Binder edits against a DUF1488 family protein from Lichenibacterium

Target: MRLTATDLPAVIDPFGLHFTMESRQGPVRCHVFREAVDELEESHARNAAEMLRRFTVHRKRLERVADRMYGAGHTTPWINVEDLLLGVSPDAWDYD

Starting nanobody, numbered sequentially like the target: QVQLQESGGGLVQTGGSLRLSCKASGRTSSIEAMAWSRQAPGKQREFVASIRIGDGYTYYSGSVKGRFTVSRDNAKETVYLQMNDLKPEDSAVYYCAALARSPPPGPKRYEEYWGRGTQVTVSS

Predicted starting complex, target first:
């Protein structure tokens, strides 16, 4: 499975931000947790404008992470700090 | 399924304080984060504050940082928003939100739940 980029803007939500990618089955909402937005530049993003600026700067990285997670079985990727740092698609299974 | 019920809204004078509560019920053990957002008439809904359930880490919008405090009571499954030094621009409907994770095993999935909101009005 593969996601492709869109040019739609990201949207701030209570838990971070989300953006849209495209799949063969239609649009896929991808989420980035607030702490992952902070990790993009190793500092606290002070406000919504700063979060959106970071999305713009780091968009391709976030899109690659979302695509890897989608290919690993995450039907709506939710990107946390670990997902940004590993450099490989995370395991789609939660073993708790 | 998670249900959220806000309470504590009302009318308060500028400079006053108010405490909002959001009680979660249903599958509350699946909740990983809770948040407050607000919407004034004619404006888009905006983030106010959030708290991560696992470690209690909190985030605040710049407009409320230093004046508002989000906290939780795990025993009562309740999140609070303490609002101090209130200003007329804080007037809005305040919504509670929760982020819940699908139980393991299986692919990680999250669902967002929203309360119906509580009105806060700050008079001059």
């Amino acid at each position: 499975m593969r996601l492709t980029a869109t040019d739609l803007p990201a949207v701030i939500d209570p838990f971070g931000l989300h953006f849209t990618m495209e799949s063969r089955q239609g649009p896929v909402r991808c989420h980035v947790f607030r702490e992952a937005v902070d990790e993009l530049e190793e500092s606290h993003a002070r406000n919504a404008a700063e979060m959106l600026r970071r999305f713009t700067v780091h968009r391709k990285r976030l899109e690659r992470v979302a695509d890897r997670m989608y290919g690993a079985g995450h039907t709506t990727p939710w990107i946390n700090v670990e997902d940004l740092l590993l450099g490989v698609s995370p395991d789609a299974w939660d073993y708790d | 399924q998670v249900q959220l019920q806000e309470s504590g809204g009302g009318l308060v004078q500028t400079g006053g304080s108010l405490r909002l509560s959001c009680k979660a019920s249903g599958r509350t053990s699946s909740i990983e984060a809770m948040a407050w957002s607000r919407q004034a008439p004619g404006k888009q809904r905006e983030f106010v504050a959030s708290i991560r359930i696992g470690d209690g880490y909190t985030y605040y919008s710049g407009s409320v940082k230093g004046r508002f405090t989000v906290s939780r009571d795990n025993a009562k499954e309740t999140v609070y928003l303490q609002m101090n030094d209130l200003k007329p621009e804080d007037s809005a409907v305040y919504y509670c939100a929760a982020l819940a994770r699908s139980p393991p095993p299986g692919p990680k999935r999250y669902e967002e739940y929203w309360g119906r909101g509580t009105q806060v009005t700050v008079s001059s």

All structures here are computer models, and the binding effects are predicted from them rather than measured.

The first mutant changes Ala98 to Thr in the binder's CDR3, where the alanine just grazes the target's Phe15. With this edit, the binder is predicted to bind worse. No reliable pose emerges, possibly because a branched side chain fits poorly here. The starting design remains the current lead.

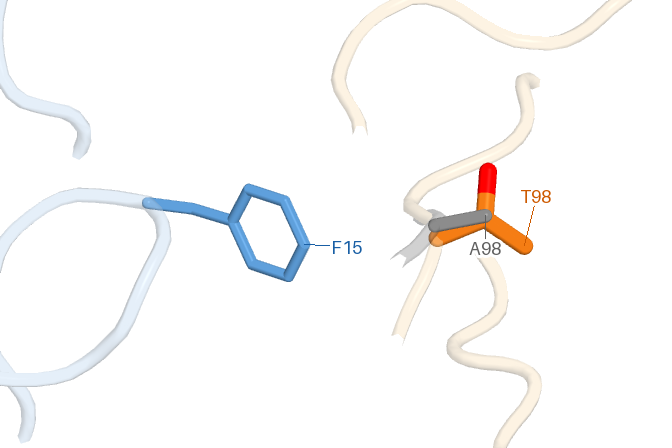
Ala98 to Thr near target Phe15, with the old side chain gray, the new one orange and target residues blue. Dashes in these pictures mark polar contacts in a single prediction; some don't hold up in repeat predictions, and the text doesn't count them.

Next door, Leu99 to Glu replaces a side chain resting against the target's Phe15, Phe33 and Trp78. Against the current lead, the computed outcome is about flat. The binder docks differently: Glu99 keeps Phe15, salt-bridges to target Arg29 and hydrogen-bonds to His31, but sits near the like-charged Asp13. The polar contacts may offset the lost aromatic ones. The edit is not kept.

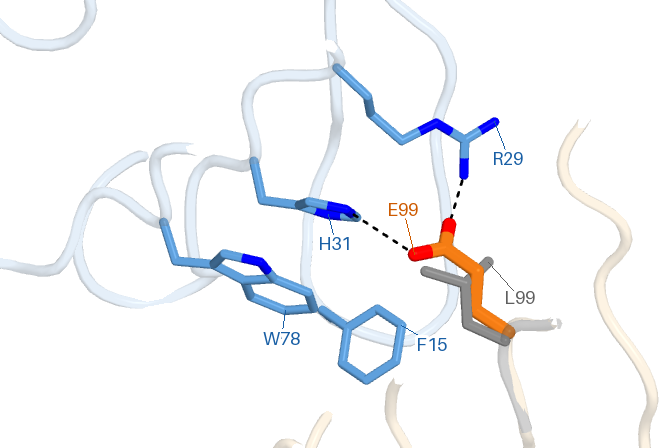
Leu99 to Glu, with the old binder laid onto the new pose, beside target Phe15, Arg29, His31 and Trp78.

Tyr110 to Asn alters another CDR3 residue, which lies against the target's Phe33 and Trp78. Binding is expected to weaken sharply. The complex cannot be modelled with confidence, and a small polar amide is probably a poor substitute for a ring between aromatic neighbours. Tyr110 stays.

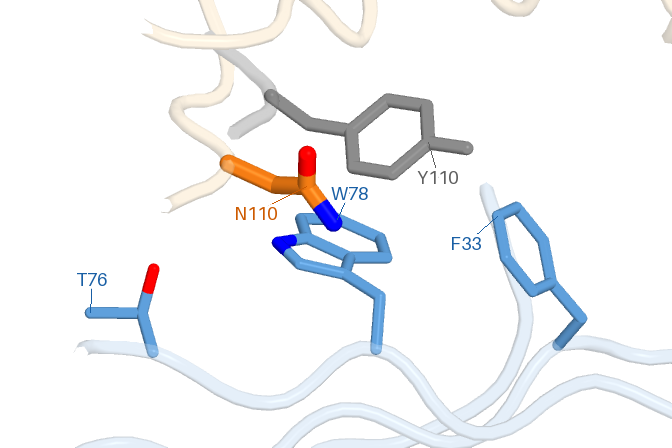
Tyr110 to Asn beside target Phe33, Thr76 and Trp78.

The next mutant combines Tyr59 to Arg, Leu99 to Val and Tyr110 to Leu. Tyr59, in CDR2, touches the target's Arg34, Glu35 and His44 and hydrogen-bonds to Glu35, while the other two cover the aromatic patch of Phe15, Phe33 and Trp78. This variant is predicted to be far less able to bind, and it has no trustworthy pose. Smaller side chains may leave that patch underfilled, but no single edit can be blamed. All are dropped.

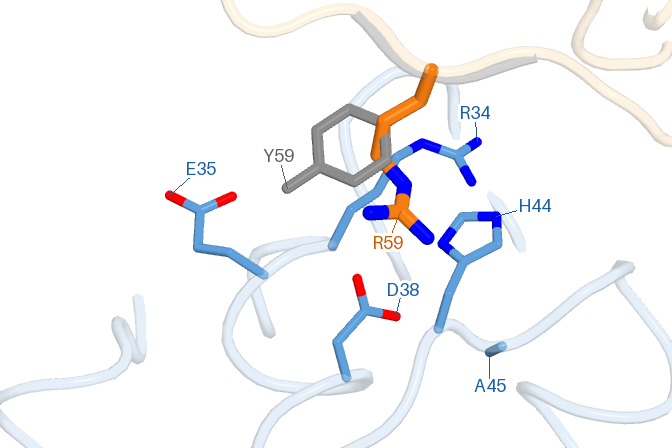
Tyr59 to Arg, laid onto the earlier design's pose, near target Arg34, Glu35 and His44.

Arg52 to Thr, in CDR2, replaces a salt bridge partner of the target's Glu35. Given this edit, the binder is expected to bind worse. Thr52, short and neutral, makes no lasting target contact, and a new bridge from binder Arg109 to target Asp83 apparently does not compensate. Arg52 stays.

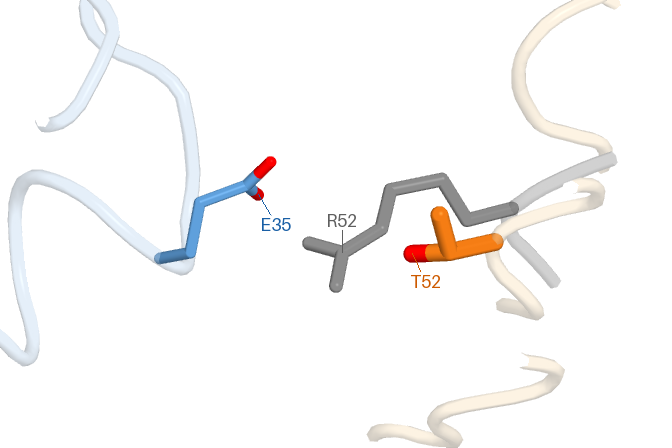
Arg52 to Thr near target Glu35.

Pro104 to Lys changes a CDR3 residue with no stable target contact. The computed result is roughly level with the current lead. Lysine finds no partner either, which probably explains the indifference, and it is not kept.

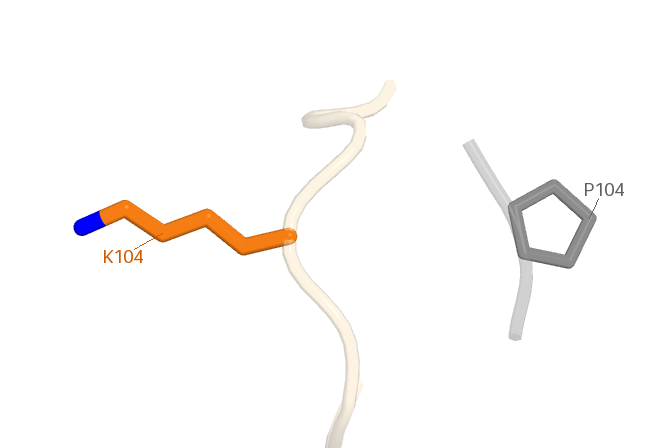
Pro104 to Lys, with the old binder laid onto the new pose and no target residue close enough to draw.

In CDR1, Ala33 to Arg lengthens a side chain that touches the target's Phe15. Binding is predicted to strengthen. Arg33 keeps Phe15, reaches target Phe33 and salt-bridges to Glu35, while binder Glu112 no longer sits close to target Asp13. Arginine seems well suited because its long stem can lie along the rings while its tip meets the acid. This becomes the current lead.

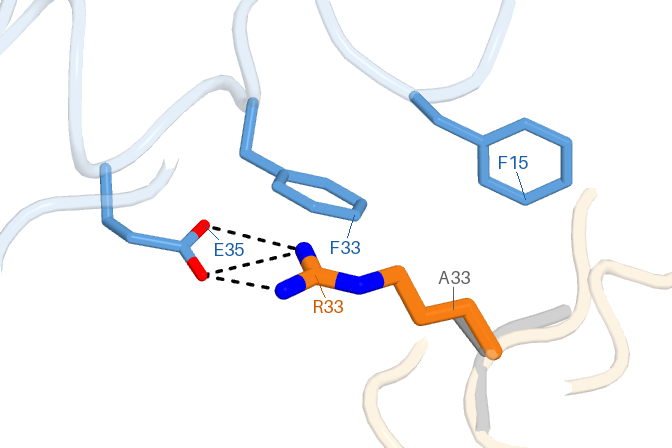
Ala33 to Arg with target Phe15, Phe33 and Glu35.

Glu112 to Arg reverses the charge of a CDR3 residue now resting on the target's Trp78. The variant is expected to be much less able to bind. It yields no dependable pose, so the reason is uncertain, though the target's nearby Arg29 could repel it. The edit is discarded.

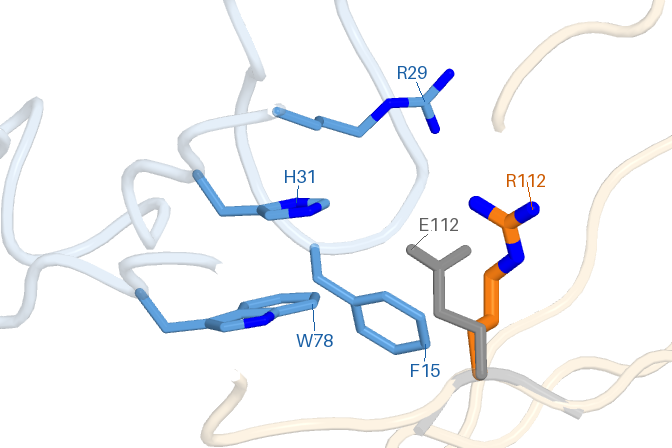
Glu112 to Arg, laid onto the earlier design's pose, near target Phe15, Arg29, His31 and Trp78.

With Leu99 to Lys, the edit again falls on the residue contacting target Phe15, Phe33 and Trp78. The binder is predicted to bind far worse, and its placement becomes uncertain. Burying a charge among these rings is probably costly, and lysine could not pair with Arg29 as glutamate did in its altered pose. Leu99 stays.

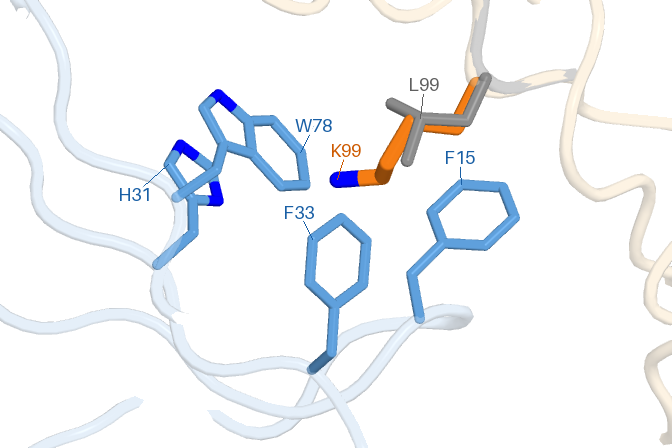
Leu99 to Lys, laid onto the earlier design's pose, among target Phe15, His31, Phe33 and Trp78.

Arg109 to Glu swaps the charge of a CDR3 residue that only brushes the target's Thr75. Against the current lead, the computed outcome is positive. Glu109 nestles against target His74, Thr75, Thr76 and Trp78, hydrogen-bonding to Thr75 and to the backbone of both threonines. A carboxylate is a good acceptor for backbone amides and hydroxyls, which seems to outweigh binder Glu112 moving back near target Asp13. This is the new current lead.

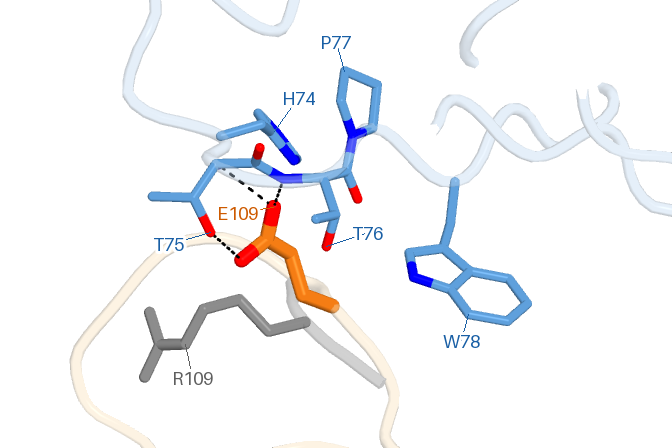
Arg109 to Glu along the target loop from His74 to Trp78.

Arg33 to Asn, Ser50 to Glu and Lys108 to Gln come together. Arg33 contacts the target's Phe15, Phe33 and Glu35, while Ser50 in CDR2 skims Pro14 and Lys108 in CDR3 skims His74. Binding is expected to weaken. Asn33 retains only Phe15, Glu50 touches Phe15 and bridges to target Arg34, and Gln108 makes a backbone hydrogen bond to His74. Binder Glu109 trades its snug fit against Thr76 and Trp78 for another hydrogen bond to Thr76. Losing Arg33 is a plausible cause, though it is not isolated, and the set is dropped.

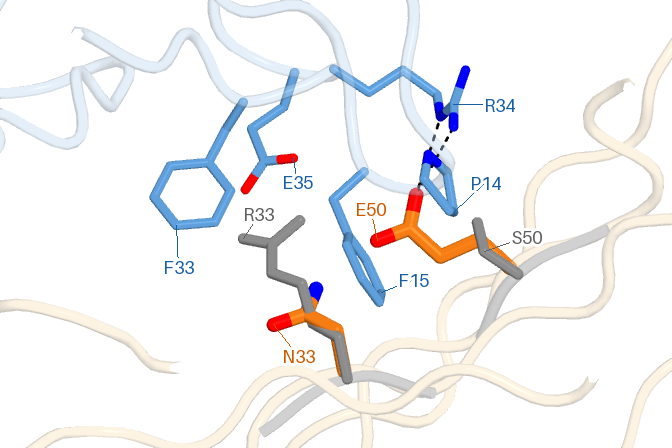
Arg33 to Asn and Ser50 to Glu near target Pro14, Phe15, Phe33, Arg34 and Glu35.

Lys108 to Ala trims that light contact with the target's His74 on its own. The variant is predicted to be about as able to bind. Ala108 makes a backbone hydrogen bond to His74, while binder Glu109 loosens against Thr76 and Trp78. The lysine side chain apparently adds little, but the current lead is unchanged.

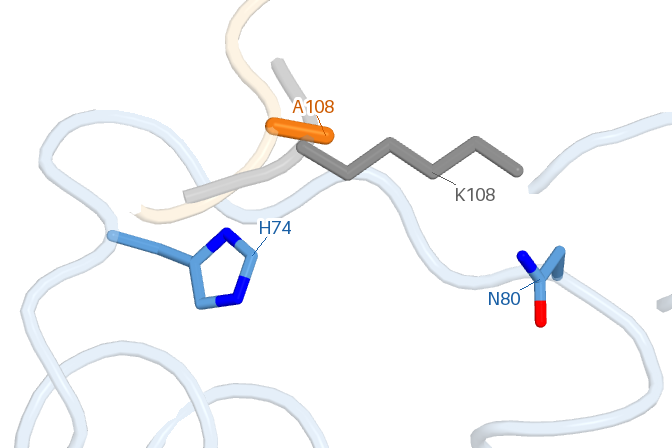
Lys108 to Ala near target His74 and Asn80.

Glu109 to His replaces the residue hydrogen-bonded to the target's Thr75 and Thr76. With histidine here, the binder is predicted to bind worse. His109 touches and hydrogen-bonds to Thr76 alone, suggesting that its ring cannot reproduce the carboxylate's hold on the backbone. Glu109 stays.

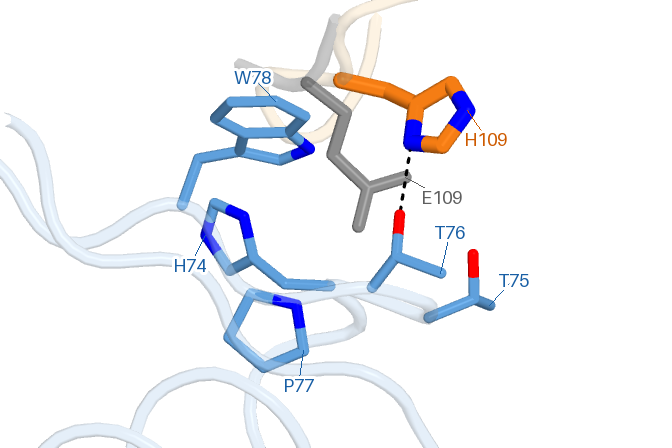
Glu109 to His along the target loop from His74 to Trp78.

Tyr59 to Trp enlarges a ring that, in the current lead, leans on the target's Arg34. The computed outcome is essentially flat. Trp59 touches both Arg34 and Glu35, so either ring seems to serve here. Tyrosine is retained.

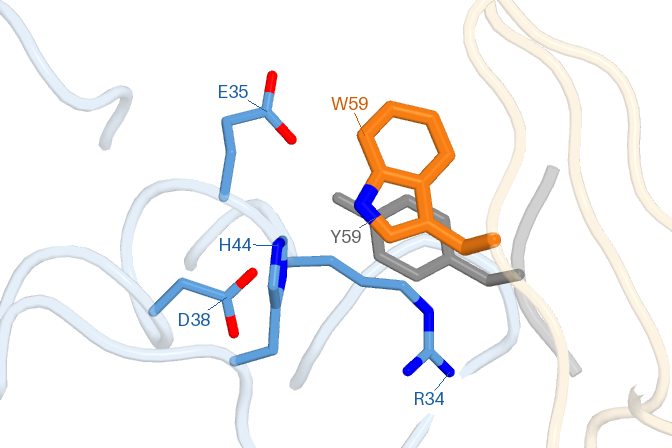
Tyr59 to Trp near target Arg34, Glu35, Asp38 and His44.

Another mutant brings Ser102 to Arg, Lys108 to Arg and Glu112 to Ile, all in CDR3. Ser102 has no regular partner, Lys108 grazes the target's His74, and Glu112 rests on Trp78 near the like-charged Asp13. Binding is expected to strengthen. Arg102 only brushes target Thr75 and Thr76, Arg108 bridges to Asp83 and hydrogen-bonds to the Trp78 backbone, and Ile112 lies against Phe15 and Trp78. The added salt bridge and the swap of a repelled acid for a hydrophobic group could both help, but their shares cannot be separated. All three enter the current lead.

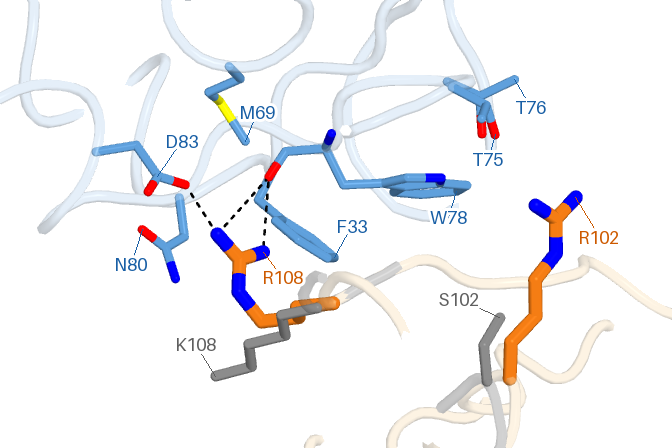
Lys108 to Arg and Ser102 to Arg near target Thr75, Thr76, Trp78 and Asp83.

Arg33 to Gln, Arg52 to Val and Arg102 to Pro replace both binder arginines paired with the target's Glu35 and the one skimming Thr75 and Thr76. This variant is expected to be less able to bind. Gln33 holds only Phe15, and neither Val52 nor Pro102 keeps a contact. Leaving Glu35 without its salt bridges is the likely cost, consistent with the earlier single edits at 33 and 52. None is kept.

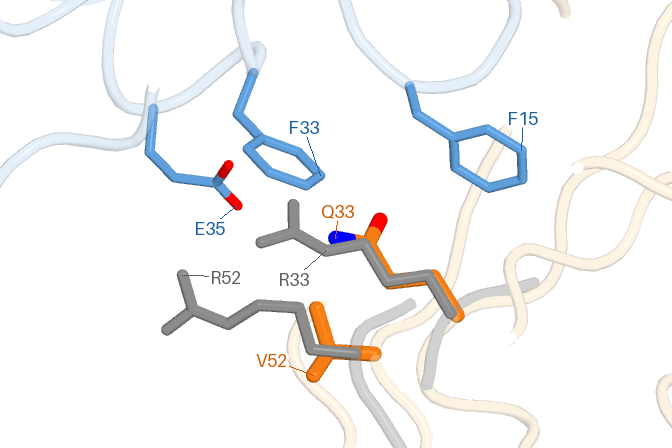
Arg33 to Gln and Arg52 to Val near target Phe15, Phe33 and Glu35.

Arg33 to Lys, Ala35 to Trp and Ala97 to Met are applied together. All three original residues touch the target's Phe15, with Arg33 also reaching Phe33 and Glu35, and Ala97 reaching Pro14. The binder is predicted to bind far worse, and no convincing pose is found. Bulky replacements for the alanines may crowd Pro14 and Phe15, although the lysine could contribute too. The set is rejected.

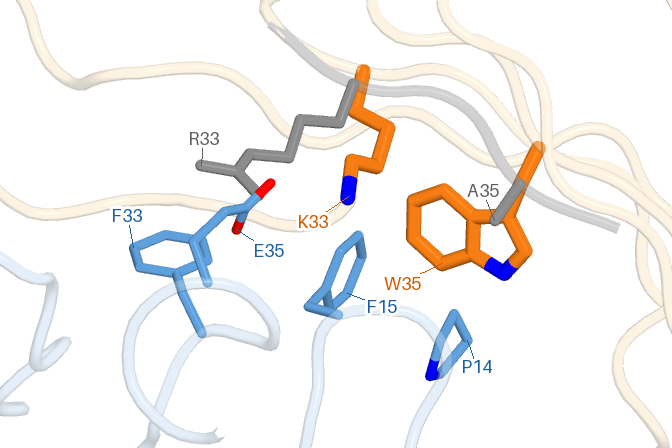
Arg33 to Lys and Ala35 to Trp near target Pro14, Phe15, Phe33 and Glu35.

The best design overall carries Ala33 to Arg, Ser102 to Arg, Lys108 to Arg, Arg109 to Glu and Glu112 to Ile. It is predicted to bind far better than the start, with a confidently modelled interface.

Final sequence: QVQLQESGGGLVQTGGSLRLSCKASGRTSSIERMAWSRQAPGKQREFVASIRIGDGYTYYSGSVKGRFTVSRDNAKETVYLQMNDLKPEDSAVYYCAALARRPPPGPREYEIYWGRGTQVTVSS

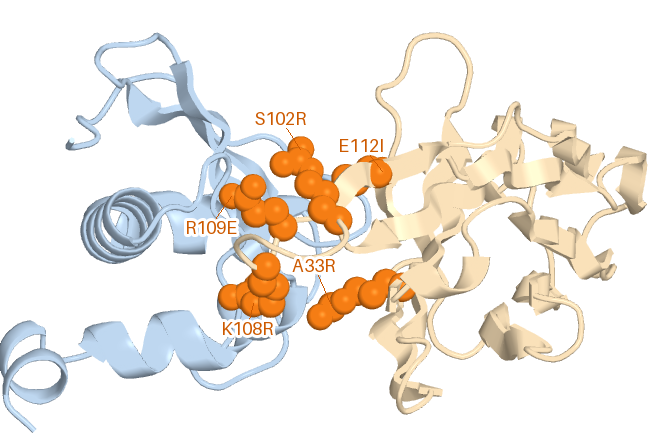
The final complex, with the target pale blue, the binder pale orange and side chains that differ from the start as orange spheres.

The predictions favor a binder that covers the target's Phe15, Phe33 and Trp78 with hydrophobic side chains: Leu99, Tyr110 and, on evidence from a combined mutant, Ile112. Around target Pro14 and Phe15, they appear to favor small residues at binder positions 35 and 97, flanked by framework Phe47 and Trp114, with alanine preferred to threonine at 98.

For the polar contacts, they favor arginines at binder positions 33 and 52 facing target Glu35, an aromatic ring at 59 against Arg34, and glutamate at 109 for the Thr75 and Thr76 backbone. Arg108 facing Asp83 is plausible but untested alone. They argue against lysine at 99, arginine at 112, a small polar residue at 110, and giving up the salt bridges to Glu35.